# Reviewing a minibinder against an Actinomycetes polyketide cyclase family protein

A loop tryptophan, flanked by leucine and valine, is the landmark of this largely hydrophobic site. The target is an Actinomycetes protein of the polyketide cyclase / dehydrase and lipid transport family.

Target sequence: MPHSFSADSDASVDVAWALVSRPSRWPEWAPHVRGAWGLGSPEVQAGRRGAARLLWVVPVPASISAKTPGRSWTWRVGPTTLDHVVEPYGAGSRITMTMSAPGPLDSVLAVTYGPVVRTLVRRLARVAGER

The binder has 79 residues and four helices.

Starting sequence: HKMTKKELIEMVNKLLELMDKEGGGALSDDVFNKVSSFFLSKDMKNYIINRLKKLKPDSEDAKIEIGTLKTLLIIIDNS

The predicted pose of the binder on its target:
């Protein structure tokens, strides 16, 4: 069962999209991320395999499995999938991240990473609005 | 032989140099496989466990780091 987290922002879709889709922008709202390699530049690109640099020393292999330009992209990290969607909402935007994994692992991720994703979505929405 | 923190950091720096040499393009299969093998290694798992022992959930950033590290262990164990 996938787990989705959403937040609304005063920022336009384009502002939110730039923050979520460009690895060089990830540190602006995700304090545990320092960058990425091989996932695409300036934006992530479907079909790329690369790594995210988490913390100072953890290169986490990832693959970009899907992208709808200006709207959504998805990556796989091991058995996990995280989808990122931005869409118009009122005069601003709504940002949604959905995480999933096969079988019983999905429930374990909901407890361990779900709170992180919820916090990150809210930070992204706030940081976008401050632009 | 258990890898020291210094040795782990040196290995990470070597991997980062290989990834930087690939430039902005996709990583070669060889580099991606090396990064993946390192990520799944016992040394990486031990580093994450030891890092978790030192962290307290006393800020939002610390909670993000703790949740992320726990998730990485789950990913490693299920890859």
């Amino acid at each position: 069962m996938p787990h989705s987290f959403s937040a609304d922002s005063d920022a336009s879709v384009d502002v939110a999209w730039a923050l979520v889709s460009r690895p060089s922008r990830w540190p602006e709202w995700a304090p545990h991320v320092r960058g990425a390699w091989g996932l695409g530049s300036p934006e992530v690109q479907a079909g790329r395999r690369g790594a995210a640099r988490l913390l100072w020393v953890v290169p986490v292999p990832a693959s970009i499995s899907a992208k709808t330009p200006g709207r959504s992209w998805t990556w796989r990290v091991g058995p996990t999938t995280l989808d990122h969607v931005v869409e118009p909402y009122g005069a601003g935007s709504r940002i949604t991240m959905t995480m999933s994994a096969p079988g019983p692992l999905d429930s374990v991720l909901a407890v361990t990473y779900g709170p992180v994703v919820r916090t990150l979505v809210r930070r992204l929405a706030r940081v976008a609005g401050e632009r | 032989h258990k890898m020291t923190k210094k040795e782990l950091i040196e290995m990470v720096n070597k991997l980062l140099e290989l990834m930087d040499k690939e430039g902005g393009g996709a990583l070669s299969d060889d580099v991606f496989n090396k990064v993946s093998s390192f990520f799944l290694s016992k040394d990486m798992k031990n580093y994450i466990i030891n890092r978790l022992k030192k962290l307290k959930p006393d800020s939002e950033d610390a909670k993000i780091e703790i949740g992320t590290l726990k998730t990485l262990l789950i990913i490693i164990d299920n890859s």

All structures and binding outcomes here are computed predictions, not assay results. Each trial modifies the baseline, the best design so far, and changes carry forward only where stated.

## Trial 1: S36R

Binder Ser36, in helix 2, grazes target Pro61. If S36R is introduced, predicted binding stays about the same. Arginine rests against that proline, but elsewhere binder Thr71 loses its hydrogen bond to target Thr112, possibly offsetting the gain.

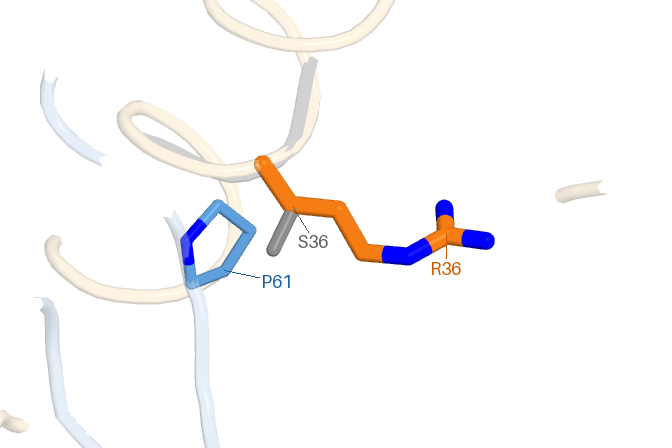
S36R beside target Pro61, with the old side chain gray, the new one orange and the target blue. Only one of the repeated predictions is pictured each time, with dashes for its possible hydrogen bonds; the text counts only contacts that most of the models share.

## Trial 2: E60D

Binder Glu60, in helix 4, touches target Thr119 and forms a salt bridge with target Arg123. With E60D, predicted binding holds steady. The shorter aspartate only brushes the arginine, suggesting that the bridge contributes little.

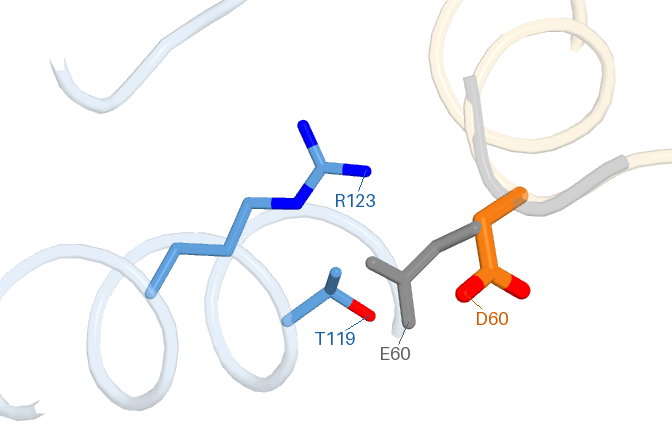
E60D with target Thr119 and Arg123.

## Trial 3: Y47S and E60Q

Binder Tyr47, in helix 3, lies against target Val57, while binder Glu60 meets target Thr119 and Arg123. Between baseline and variant, neither is the better predicted binder.

Serine skims target Trp56, and glutamine keeps only the threonine contact. Binder Leu16 and Arg51 reach target Val57 and Trp56 respectively, perhaps compensating for the missing ring.

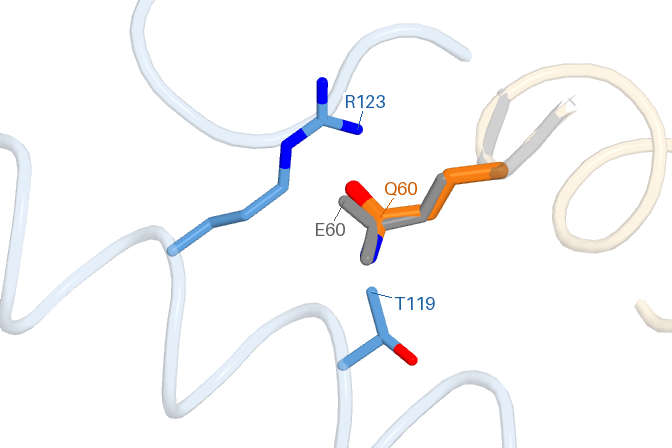
E60Q with target Thr119 and Arg123.

## Trial 4: V12S

Binder Val12, in helix 1, touches target Val57. If V12S is introduced, predicted binding improves, and the change carries forward.

Serine keeps that contact and hydrogen-bonds to the same residue's backbone. Binder Ile9, Leu16 and Met19 also reach target Val57, Arg53 and Ala51 respectively. A small hydroxyl side chain may satisfy an exposed backbone group while letting the helix settle closer.

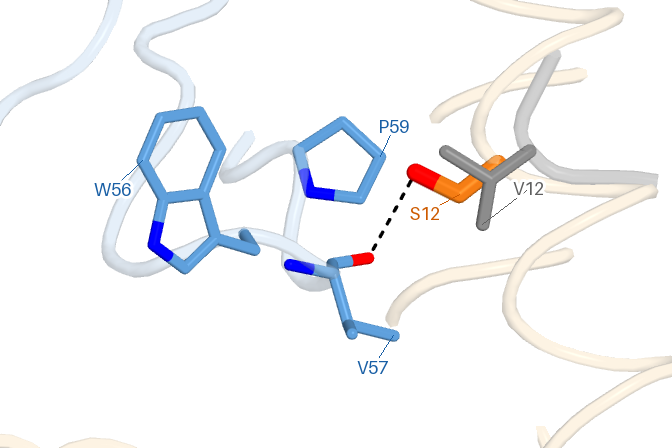
V12S with target Trp56, Val57 and Pro59.

## Trial 5: D20L and L72T

Binder Asp20, in helix 1, hydrogen-bonds to target Trp37, and binder Leu72, in helix 4, contacts target Val60. With both changes, predicted binding deteriorates versus the baseline.

The new leucine's side chain cannot hydrogen-bond and scarcely reaches the tryptophan, while threonine meets target Leu55 instead of Val60. Either the lost bond or reduced hydrophobic filling could be responsible, since neither change is tested alone.

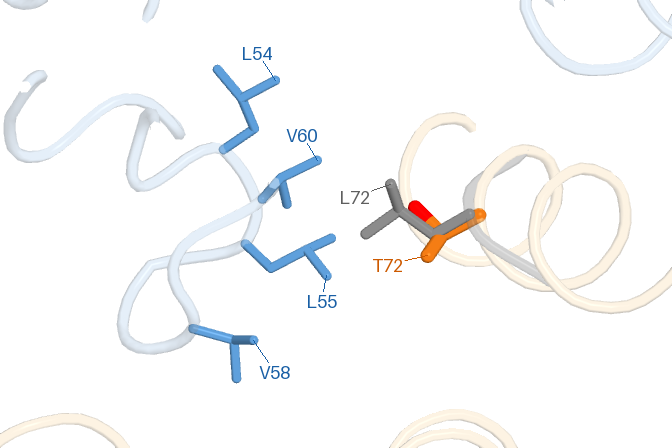
L72T with target Leu54, Leu55, Val58 and Val60.

## Trial 6: F39Y

Binder Phe39, in helix 2, covers target Val58, Val60 and Pro61. Of the baseline and the F39Y variant, the better predicted binder is the baseline.

Tyrosine loses target Val58, and binder Ile75 shifts from target Val77 and Thr80 to Pro79. The added hydroxyl probably fits poorly on this nonpolar patch, where it would shed water without gaining a partner.

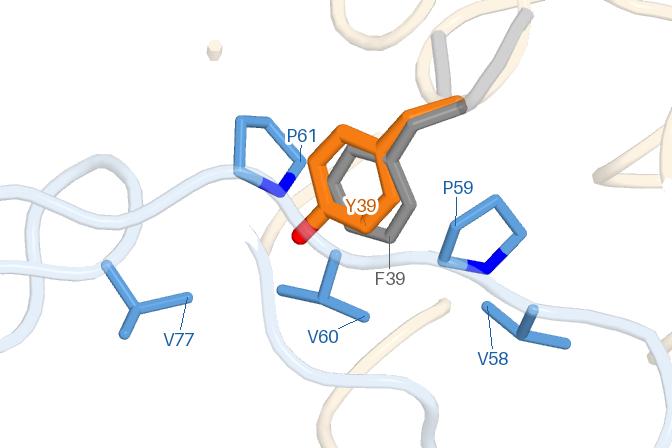
F39Y with target Val58, Val60, Pro61 and Val77.

## Trial 7: L16Y

Binder Leu16, in helix 1, sits against target Trp37 and Arg53. If L16Y is introduced, the predicted verdict is improved binding, and the change joins the baseline.

Tyrosine keeps both contacts, extends across target Trp56, Val57 and Pro59, and hydrogen-bonds to the target backbone at Trp56 and Val58. Binder Ser12 loses its hydrogen bond, but the broader coverage apparently outweighs this.

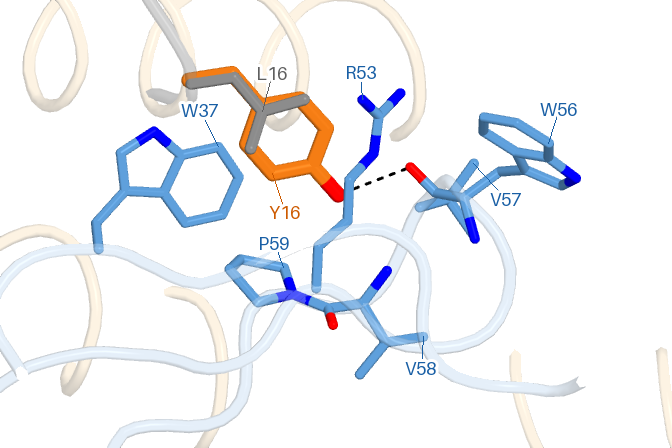
L16Y with target Trp37, Arg53 and Trp56 through Pro59.

## Trial 8: D30S

Binder Asp30, in helix 2, makes no lasting target contact. With D30S, modelled binding holds steady. Serine also stays clear of the target, which likely explains why removing the charge matters little.

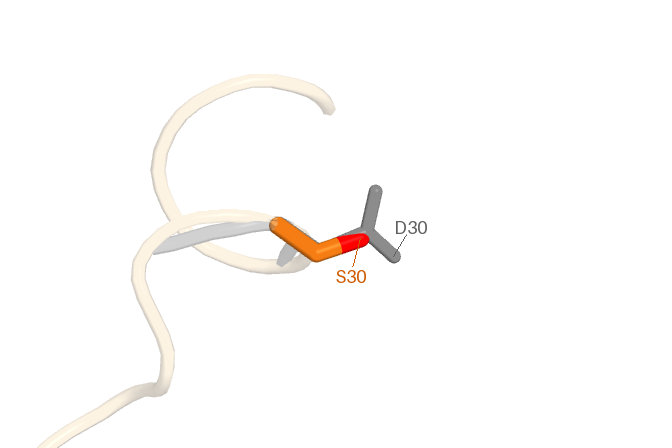
D30S, with no target residue near enough to draw.

## Trial 9: S79W

Binder Ser79, at the C-terminus, lightly touches target Gly78 and Pro79. Neither the baseline nor the variant is predicted to bind better. Tryptophan spreads over target Pro61, Val77 and Gly78, but ordering a chain end may cost what those contacts provide.

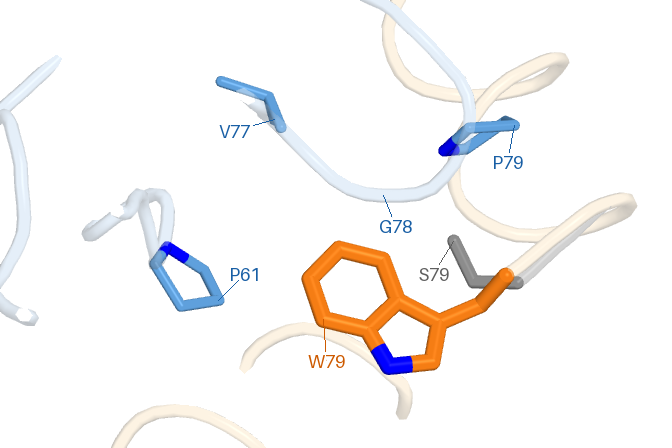
S79W with target Pro61, Val77, Gly78 and Pro79.

## Trial 10: D29E

Binder Asp29, in helix 2, forms a salt bridge with target Arg49. If D29E is introduced, expected binding is essentially unchanged. The longer glutamate makes only glancing contact, so this bridge seems dispensable, perhaps because water competes for both charges.

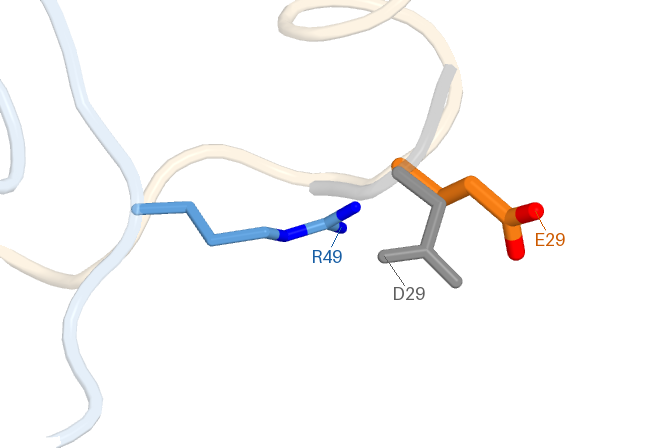
D29E with target Arg49.

## Trial 11: T71R

Binder Thr71, in helix 4, hydrogen-bonds to target Thr112 and the backbone of target Tyr113, against which it also rests. With T71R, computed binding stays level with the baseline.

Arginine keeps the tyrosine contact without the hydrogen bonds. They may be worth little, or repacking around binder Thr68 and Leu72 may compensate.

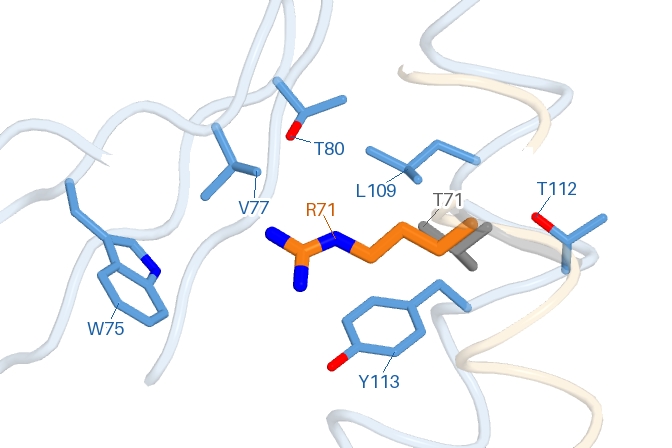
T71R with target Val77, Thr80, Thr112 and Tyr113.

## Trial 12: T71S

The same binder threonine, bonded to target Thr112 and Tyr113, now becomes serine. Of the two designs, neither leads in predicted binding. Serine preserves the hydrogen bonds and the tyrosine contact, suggesting that threonine's methyl group adds little.

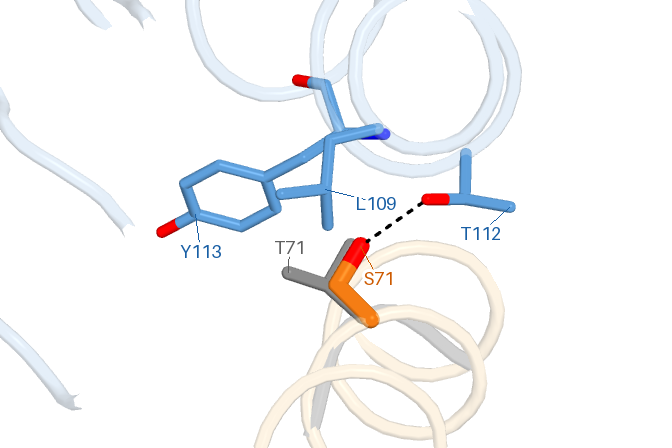
T71S with target Leu109, Thr112 and Tyr113.

## Trial 13: K5E and A26E

Binder Lys5, in helix 1, has no persistent target contact, and binder Ala26, in the following loop, touches target Arg48. If both become glutamate, predicted binding remains about the same.

Binder Glu5 stays off the interface. Binder Glu26 adds a salt bridge to the arginine, while neighbouring Leu27 loses target Gly38, possibly an even trade.

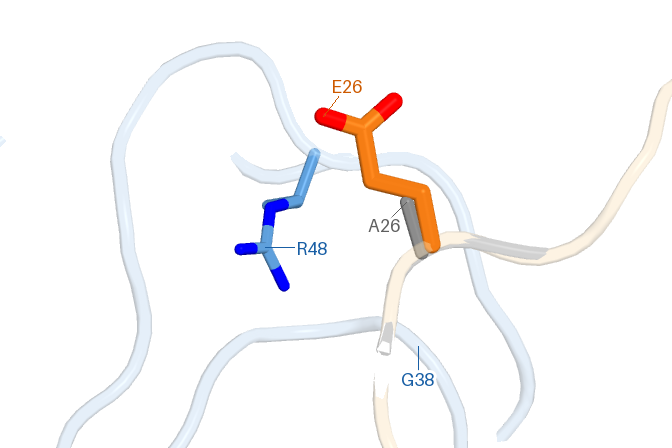
A26E with target Gly38 and Arg48.

## Trial 14: L8V and D61F

Binder Leu8, in helix 1, lacks a stable target contact. Binder Asp61, in helix 4, touches target Pro31 and forms a salt bridge with target Arg123. With L8V and D61F, predicted binding improves over the baseline, and both carry forward.

Valine just grazes target Val57, while phenylalanine gives up the bridge and covers target Pro31, His32 and Trp56. Binder Ser12 regains its hydrogen bond, and binder Arg51 bonds to the backbone of target Leu55. Aromatic packing is a plausible cause, but neither change is isolated.

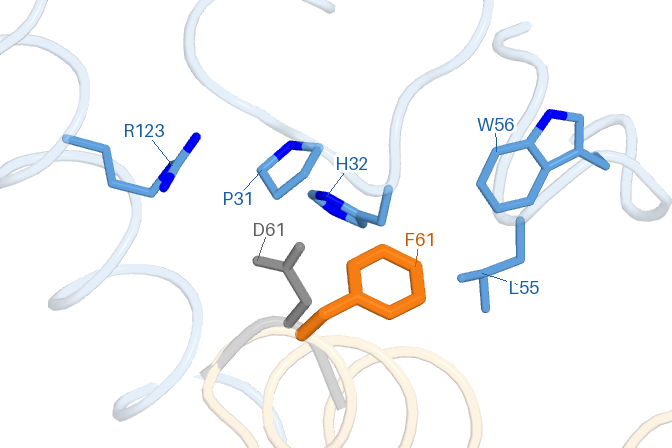
D61F with target Pro31, His32, Trp56 and Arg123.

## Trial 15: Y16F

Binder Tyr16 now contacts target Trp37, Arg53, Trp56 and Pro59, and hydrogen-bonds to the target backbone from Trp56 to Val58. Between the baseline and Y16F, the binding prediction favors neither.

Phenylalanine keeps the packing and touches target Val57 but cannot make those bonds. The earlier gain over leucine therefore probably comes mainly from the ring.

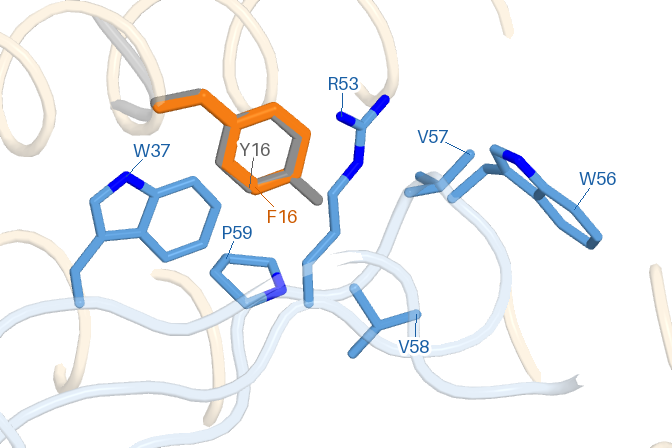
Y16F with target Trp37, Arg53 and Trp56 through Pro59.

## Trial 16: F32H

Binder Phe32, in helix 2, lies across target Arg49, Gly50 and Pro61. If F32H is introduced, predicted binding shows no clear change. Histidine retains only the arginine contact, and binder Arg51 loses its hydrogen bond. The contacts do not explain this tolerance.

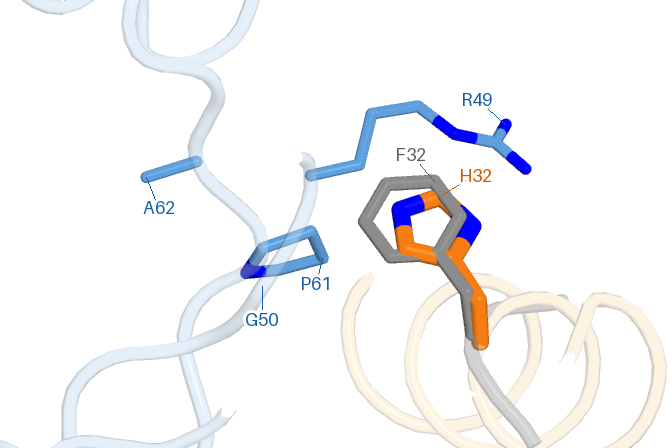
F32H with target Arg49, Gly50, Pro61 and Ala62.

## The design with L8V, V12S, L16Y and D61F

The best design overall comes from trial 14 and ranks far above the start in predicted binding, with a confidently modelled interface.

Final sequence: HKMTKKEVIEMSNKLYELMDKEGGGALSDDVFNKVSSFFLSKDMKNYIINRLKKLKPDSEFAKIEIGTLKTLLIIIDNS

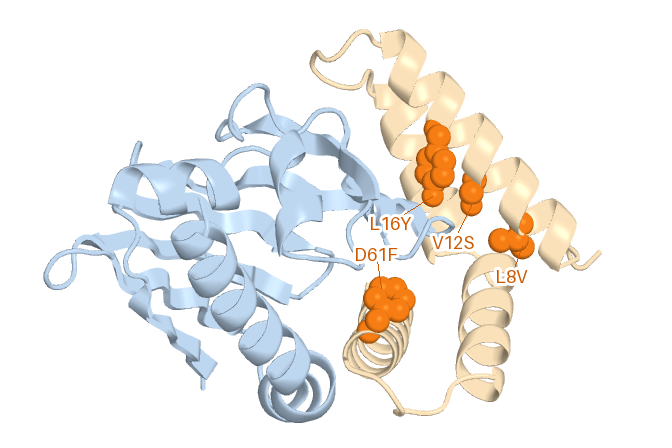
The final complex, with the target pale blue, the binder pale orange and side chains that differ from the start as orange spheres.

## What this target wants

The predictions favor close, mostly nonpolar coverage of target Leu54 through Pro61, together with nearby Trp37. On the binder, that means a small serine at position 12, an aromatic ring at 16 (tyrosine or phenylalanine), and phenylalanine at 39. They also favor phenylalanine at 61, facing target Pro31, His32 and Trp56, at least alongside valine at 8.

Salt bridges from binder positions 26, 29 and 60 appear optional, position 71 accepts threonine, serine or arginine, and a terminal tryptophan brings no predicted gain. Binder Ile64, Ile74 and Ile75 extend the hydrophobic face but remain untested. The predictions argue against adding a hydroxyl at binder position 39, and against giving up the binder's Asp20 hydrogen bond and Leu72 bulk together.